# Fitting a minibinder to the small subunit of exodeoxyribonuclease 7

The surface this binder covers is mostly helical, a long strip of leucines, valines and aromatic rings bordered by polar and charged side chains. It belongs to the small subunit of bacterial exodeoxyribonuclease 7. The binder, 84 residues long, lays its first and third helices along it.

Target sequence: MKKNPVDIESMTYEQAYAELEQVVAALEGDQSALEESLALFERGQALARRCALLLDQAELRVRQLRVELGTLETGEED

Starting binder: MKKKEKVSEEEKRLMREFADSLAELLAEVSGDPEEAEEYRELLFEELDEIEDPEEFRKFAARKLIKILEFLEEKRRRREEKEKQ

Co-folded model of the target and the binder:
Amino acid sequence: MKKNPVDIESMTYEQAYAELEQVVAALEGDQSALEESLALFERGQALARRCALLLDQAELRVRQLRVELGTLETGEED
Amino acid sequence: MKKKEKVSEEEKRLMREFADSLAELLAEVSGDPEEAEEYRELLFEELDEIEDPEEFRKFAARKLIKILEFLEEKRRRREEKEKQ
Repeated sequence: MKKNPVDIESMTYEQAYAELEQVVAALEGDQSALEESLALFERGQALARRCALLLDQAELRVRQLRVELGTLETGEED
Repeated sequence: MKKKEKVSEEEKRLMREFADSLAELLAEVSGDPEEAEEYRELLFEELDEIEDPEEFRKFAARKLIKILEFLEEKRRRREEKEKQ
């Protein structure tokens, strides 16, 4: 049976992190065939990369916001 | 019939790609290539000892748990930085 896979590209950090925890739990459960375990790992890597991307994007936004706020504070205006 | 099957050549290749991918991800997160290379060596040493799929699942679970810990620590450090 097929299930609709959740689109990782649309996940929030919390959603991706929670699903990554579920992947770990599935691997620890030891009932998966090797083929299923490799698929779980692949999905886990994608979820982990999504989490890392979102953390990096949040850091970049904070840095840009500080530049913009500093510019506004110095009275840059047109 | 048989005790345990050895990991096939195809499975060994996938496991090696797995370890390489994890090391690359950790390098991106840490920003320290020397630390990432050290971690890669440890991953390959552990992989060399894996002889069956059950051990691979345990290895994979442990490494994803490690990633979870790194992600959580990275997030915590940002929150602390913002409070200062």

Every structure and outcome here is a computational prediction, and none comes from an assay. Each round makes one substitution in the binder and compares the result with the best design so far.

## Round 1: Glu11Met

What happens when Glu11, in the binder's first helix, becomes an uncharged methionine?

Prediction: Computed affinity stays about level, and the starting design is retained. Glutamate touches the target's Leu34, while methionine also reaches Glu35 and Leu38. Elsewhere, binder Leu25 gains contact with target Gln45, but binder Glu28 loses its salt bridge to target Arg49. The gains and the loss may cancel.

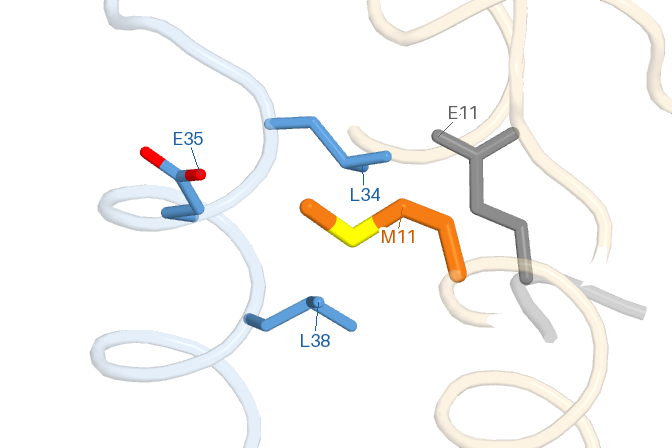
Glu11Met beside target Leu34, Glu35 and Leu38, with the old side chain in gray, the new one in orange and the target's residues in blue. Here and below, any dashes link polar atoms that lie close in one sampled model; only those that persist from model to model count as bonds in the text.

## Round 2: Arg57Asn

How does the binder fare with a shorter, neutral asparagine in place of Arg57 in its third helix?

Prediction: Predicted affinity rises, and this becomes the best design so far. Arginine hydrogen-bonds to the backbone of target Asp30 and Ser32, whereas asparagine bonds to Ser37. The binder's first helix also gains contacts: Met15 with target Leu34, Leu25 with Gln45, and a hydrogen bond from Ser21 to Arg49. The compact amide may let both helices settle more closely.

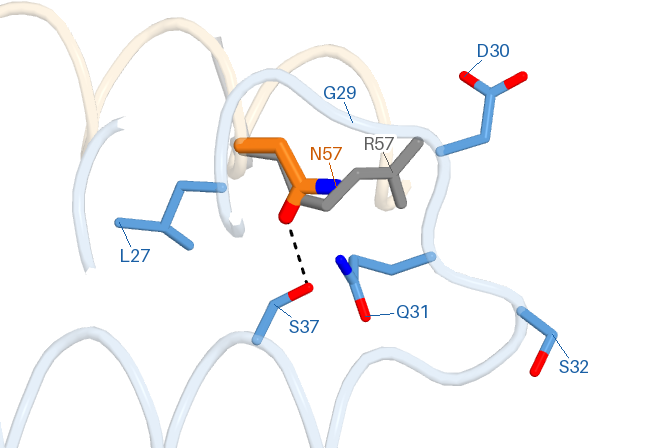
Arg57Asn near target Leu27, Asp30, Gln31, Ser32 and Ser37.

## Round 3: Leu68Met

Does it matter whether the third helix carries leucine or the more flexible methionine at position 68?

Prediction: Modelled affinity hardly moves, so leucine stays. Both side chains lie against the target's Tyr17, Leu20 and Glu21, suggesting that either hydrophobic shape suits this patch. Binder Leu71 picks up target Ala48, while binder Leu25 lets go of Gln45.

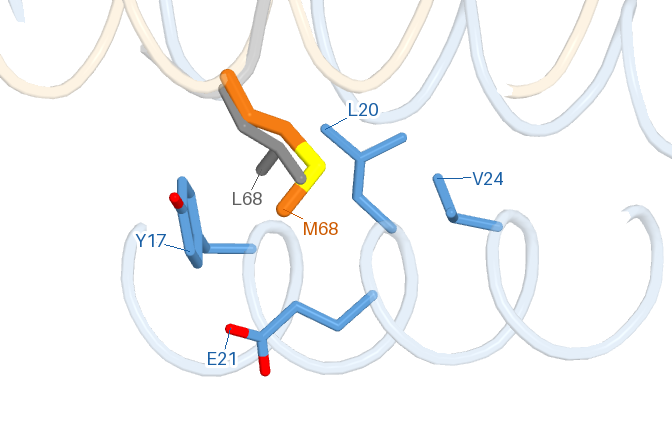
Leu68Met with target Tyr17, Leu20, Glu21 and Val24.

## Round 4: Asn57Ile

What follows if the binder's new Asn57 becomes isoleucine, similar in size but nonpolar?

Prediction: Predicted affinity falls sharply, and asparagine is kept. Isoleucine touches the target's Leu27, Leu34 and Ser37 but cannot make the hydrogen bond to Ser37. The binder shifts, forming some new contacts while its Val7 and Met15 leave target Leu34 and its Phe18 leaves Glu42. A polar group at position 57 seems to help hold the binder in register.

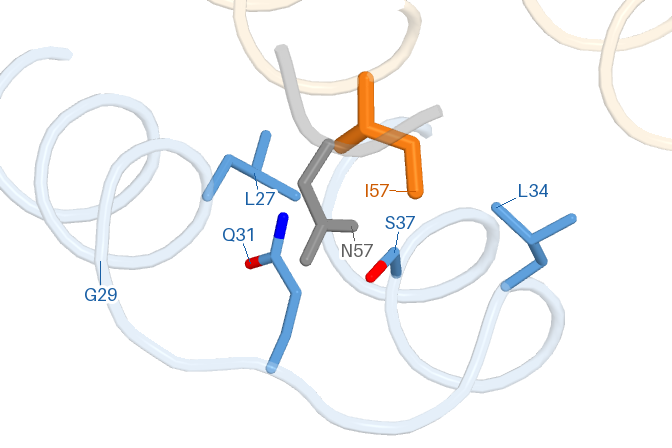
Asn57Ile among target Leu27, Gln31, Leu34 and Ser37.

## Round 5: Met15Leu

In the first helix, what is the effect of exchanging Met15 for a branched leucine?

Prediction: Computed affinity falls, so methionine remains. The side chain changes partners, from target Leu34 to Leu38. Further along, binder Phe18 and Ser21 lose their hydrogen bonds to target Gln45, and Ser21 also loses its bond to Arg49. The different shape may nudge the helix away from these polar partners.

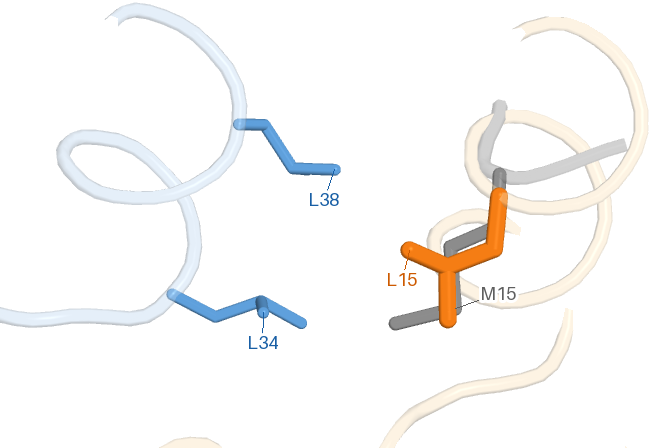
Met15Leu next to target Leu34 and Leu38.

## Round 6: Ala60Val

What comes of enlarging Ala60, in the third helix, to valine?

Prediction: There is a fall in predicted affinity, and alanine stays. Both residues touch the target's Leu27 and Phe41, so the added bulk finds no new partner. Despite gains elsewhere, binder Phe18 and Ser21 lose their hydrogen bonds to target Gln45, and binder Val7 leaves Leu34. Valine probably crowds a space that alanine already fills.

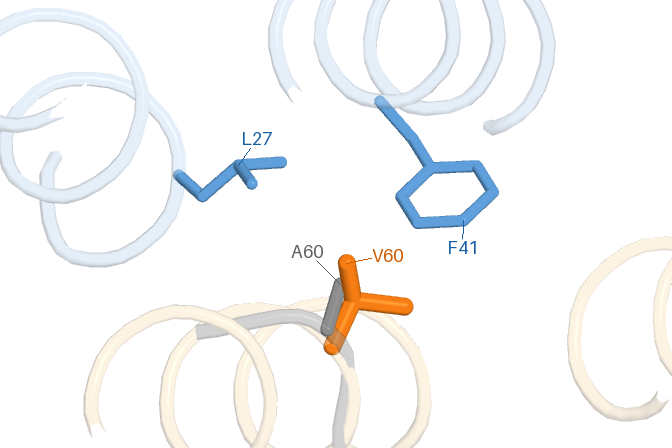
Ala60Val facing target Leu27 and Phe41.

## Round 7: Arg78Ile

Late in the third helix, how does a nonpolar isoleucine compare with Arg78?

Prediction: Predicted affinity rises, making this the best design so far, with Asn57 and Ile78 both carried forward. Arginine rests against the target's Leu55 and Ala58 without forming a salt bridge. Isoleucine keeps those contacts and adds Glu59, although binder Arg75 loses a salt bridge to target Glu14. A compact hydrocarbon side chain plausibly covers this partly hydrophobic spot better than a long, charged one.

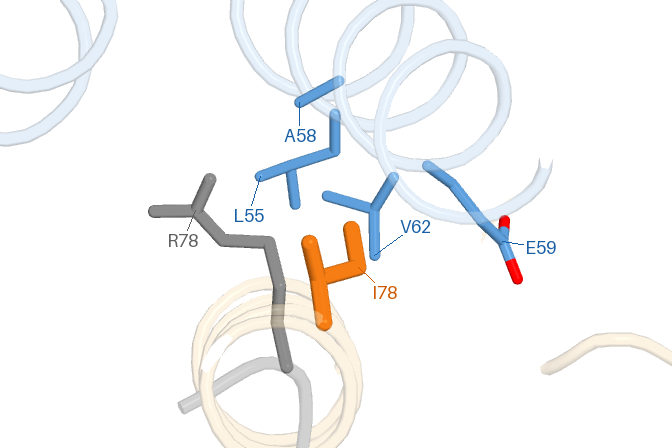
Arg78Ile with target Leu55, Ala58, Glu59 and Val62.

## Round 8: Arg75Met

One turn earlier in that helix, what happens when Arg75 becomes methionine?

Prediction: Modelled affinity falls, and arginine is retained. Both side chains touch the target's Tyr13 and Leu55, and the only loss is a distant hydrogen bond between binder Ser21 and target Gln45. The local contacts do not explain the result.

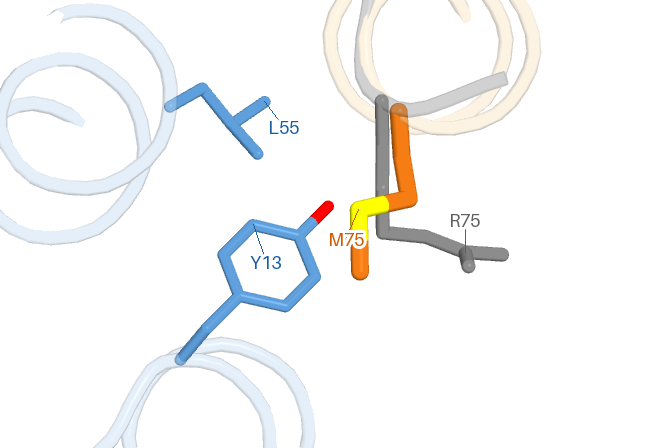
Arg75Met beside target Tyr13 and Leu55.

## Round 9: Glu28Leu

What does swapping the first helix's acidic Glu28 for leucine do?

Prediction: Computed affinity is essentially unchanged, and the substitution is set aside. In the best design so far, glutamate only grazes the target's Arg49, while leucine reaches Ala52 instead. Neither contact appears to contribute much.

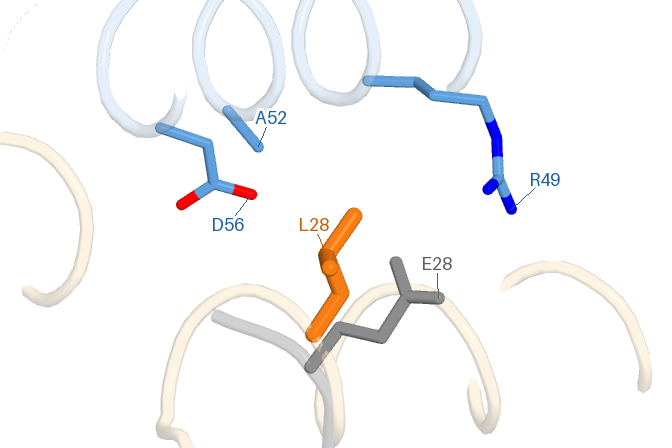
Glu28Leu near target Arg49, Ala52 and Asp56.

## Round 10: Asn57Arg

With Ile78 now in the binder, what happens if position 57 returns to arginine?

Prediction: Predicted affinity holds roughly steady, so asparagine stays. Arginine gives up the hydrogen bond to target Ser37 and restores those to the backbone of Asp30 and Ser32. Asparagine's advantage in round 2 does not reappear, so it may be modest or depend on the rest of the sequence. The two residues share an ability to hydrogen-bond that isoleucine lacks.

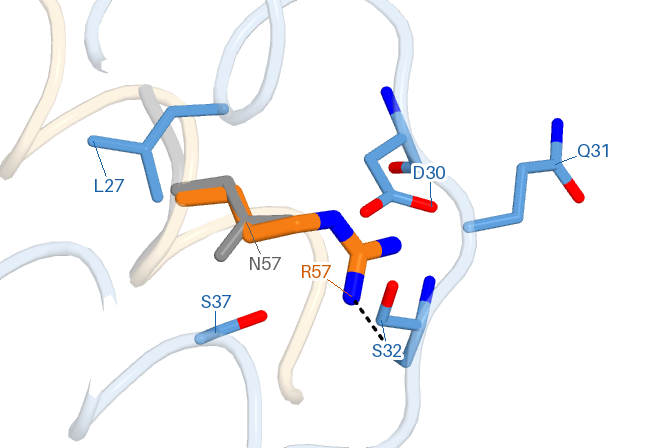
Asn57Arg with target Leu27, Asp30, Gln31, Ser32 and Ser37.

## Round 11: Lys2Leu

What is the effect of replacing Lys2, in the binder's opening loop, with leucine?

Prediction: No real change appears in modelled affinity, and lysine remains. Neither residue makes lasting contact with the target, which probably explains the indifference. Binder Asn57 gains a hydrogen bond to the backbone of target Asp30, with no evident benefit.

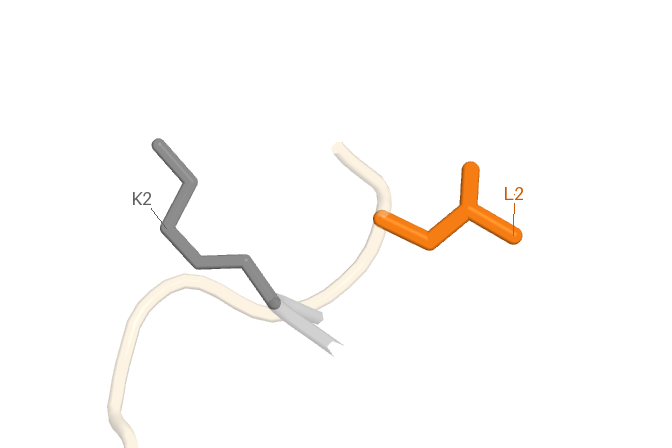
Lys2Leu, with the old binder laid onto the new pose and no target residue close enough to be drawn.

## Round 12: Leu25Pro

How does the first helix respond to proline in place of Leu25?

Prediction: Predicted affinity falls steeply, and leucine is kept. Leucine lies against the target's Gln45 and Arg49, which proline only brushes. Hydrogen bonds from binder Ser21 to target Arg49 and from the backbone of binder Leu22 to Gln45 also vanish. Proline lacks the amide hydrogen that a helix relies on, so it likely distorts this stretch as well as covering less surface.

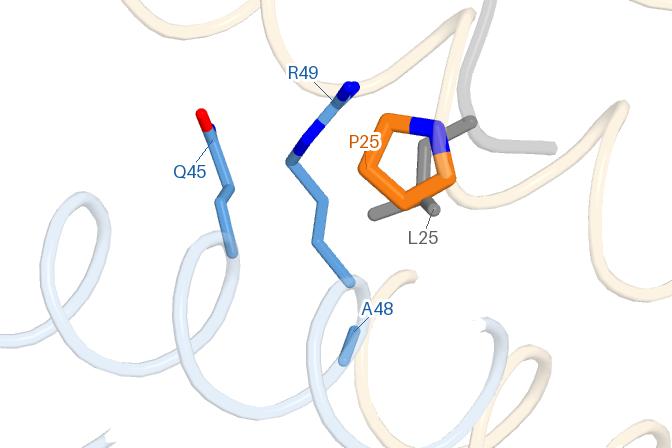
Leu25Pro opposite target Gln45, Ala48 and Arg49.

## Round 13: Leu68Met

How does methionine at position 68 fare now that the binder carries Ile78?

Prediction: Computed affinity is again about the same, and leucine stays. The target partners are still Tyr17, Leu20 and Glu21. Binder Leu71 reaches target Ala48, and binder Glu72 touches Tyr17 and hydrogen-bonds to Tyr13. Extra contacts evidently need not bring a better prediction.

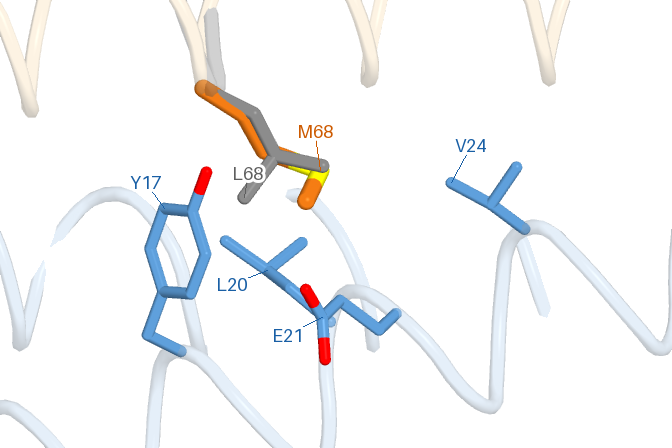
Leu68Met alongside target Tyr17, Leu20, Glu21 and Val24.

## Round 14: Glu82Leu

At the tip of the third helix, what if Glu82 becomes leucine?

Prediction: Predicted affinity neither rises nor falls appreciably, so glutamate remains. Both residues touch the target's Val62. Leucine is the closer chemical match to valine, but this edge of the interface may be too exposed for that to matter.

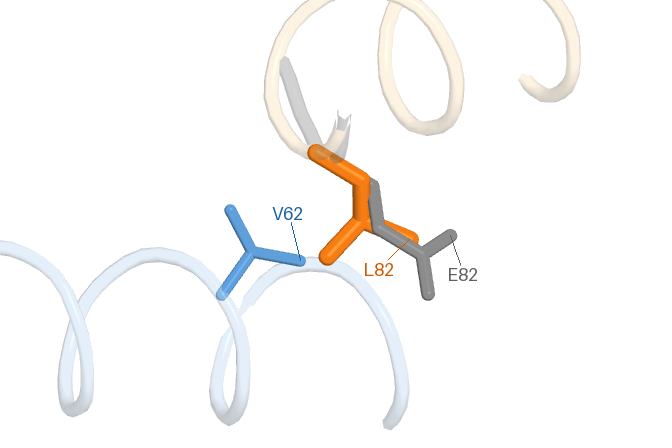
Glu82Leu next to target Val62.

## Round 15: Phe56Tyr

What does adding a hydroxyl to Phe56, in the third helix, do to the interface?

Prediction: Modelled affinity falls, and phenylalanine stays. Its ring nestles among the target's Leu34, Ser37, Leu38 and Phe41, whereas tyrosine only skims Leu34 and Phe41. Some contacts form elsewhere, but binder Val7, Phe18 and Leu22 each lose one. This largely hydrophobic pocket seems to have little room for a polar tip.

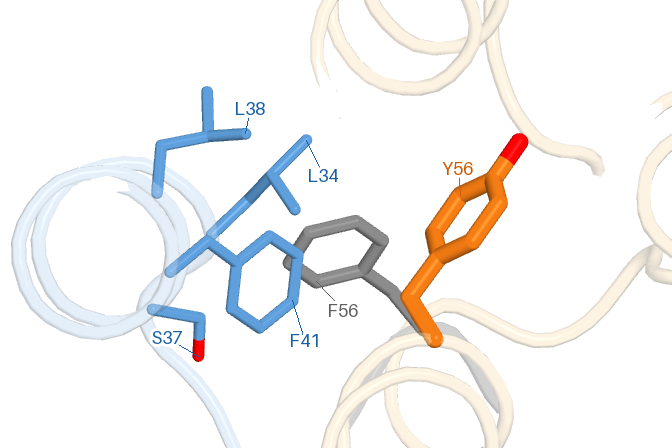
Phe56Tyr among target Leu34, Ser37, Leu38 and Phe41.

## Round 16: Leu64Asp

What happens when Leu64, midway along the third helix, becomes a negatively charged aspartate?

Prediction: Predicted affinity is little changed, and leucine is retained. Aspartate still touches the target's Leu20, Val24 and Phe41 but no longer Gly44, and binder Leu22 loses a contact with target Gln45. Burying a charge among such residues is normally costly, and the contacts do not explain the tolerance.

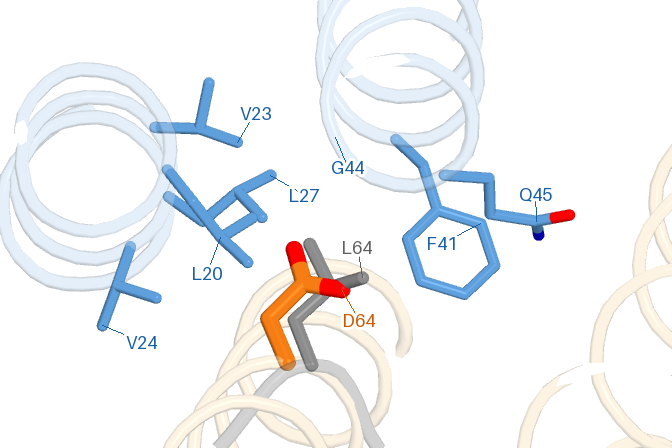
Leu64Asp with target Leu20, Val24, Phe41 and Gly44.

## Round 17: Leu25Phe

Back in the first helix, how does a larger, aromatic phenylalanine compare with Leu25?

Prediction: Computed affinity falls, so leucine stays. The ring keeps target Arg49 and trades Gln45 for Ala48 and Ala52, while binder Glu28 regains its salt bridge to Arg49. However, binder Ser21 and Leu22 lose their hydrogen bonds to target Gln45, and Leu22 leaves Phe41. Like proline, phenylalanine seems to unsettle the preceding turn, here perhaps through bulk.

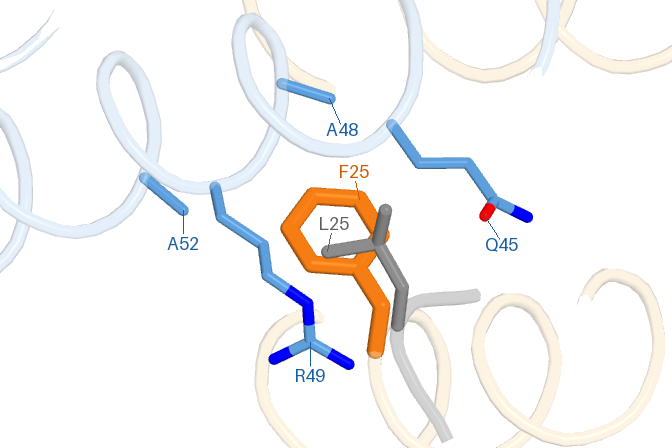
Leu25Phe facing target Gln45, Ala48, Arg49 and Ala52.

## Round 18: Lys74Phe

What results from exchanging the third helix's Lys74 for phenylalanine?

Prediction: The substitution makes predicted affinity fall, and lysine is kept. Lysine lies along the target's Leu55 and forms salt bridges with Asp56 and Glu59. Phenylalanine preserves only the Leu55 contact, and binder Ser21 also loses its hydrogen bond to target Gln45. This acidic patch appears to prefer a positive partner.

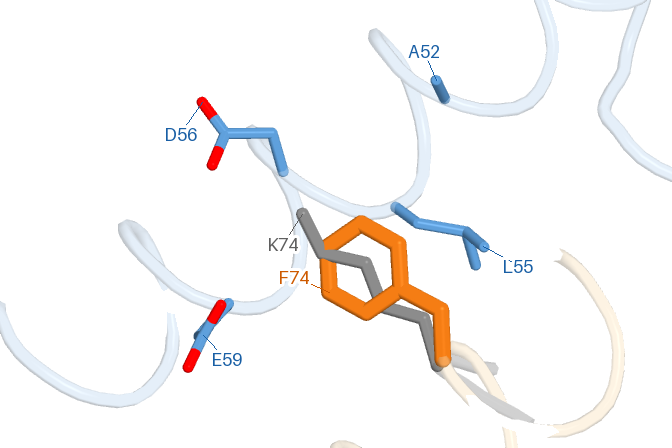
Lys74Phe near target Ala52, Leu55, Asp56 and Glu59.

## The resulting design

The best design overall comes from round 7 and carries Arg57Asn and Arg78Ile. Its predicted affinity is far higher than the starting binder's, and its interface is modelled with confidence.

Final binder: MKKKEKVSEEEKRLMREFADSLAELLAEVSGDPEEAEEYRELLFEELDEIEDPEEFNKFAARKLIKILEFLEEKRRRIEEKEKQ

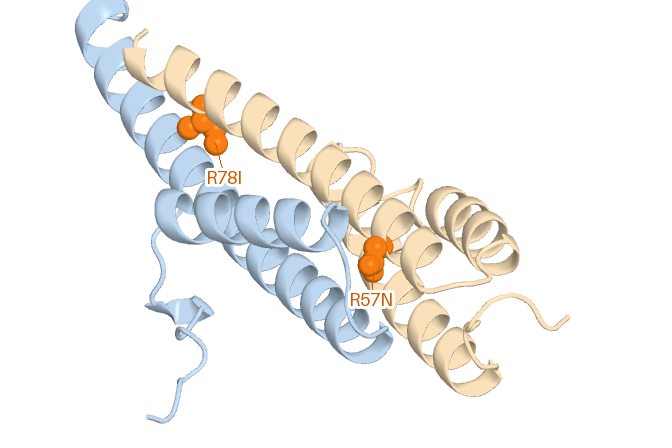
The whole final complex, with the target in pale blue, the binder in pale orange and the side chains that differ from the start as orange spheres.

## What this target wants from a binder

Over the target's Leu27, Leu34, Leu38 and Phe41, the predictions favor closely fitted nonpolar side chains: binder Met15, Phe56 and a small Ala60, with Phe18 and Leu22 contributing in the model but never varied. Next to them, position 57 needs a hydrogen-bonding residue, with asparagine at least as good as arginine.

At the target's Gln45 and Arg49, the predictions favor binder Leu25 and the hydrogen bonds around Ser21, which are lost in many of the designs that fare worse. Around target Leu55, they favor positive charges at binder positions 74 and 75, the former pairing with Asp56 and Glu59, and a nonpolar isoleucine at 78.

Binder position 68 accepts leucine or methionine, and the substitutions tried at 2, 11, 28 and 82 make little difference. Aspartate's tolerance at 64 is unexplained and deserves caution. The predictions argue most strongly against proline at 25 and isoleucine at 57, and also against extra bulk at 25 or 60, leucine at 15, a hydroxyl on the ring at 56, and nonpolar replacements at 74 or 75.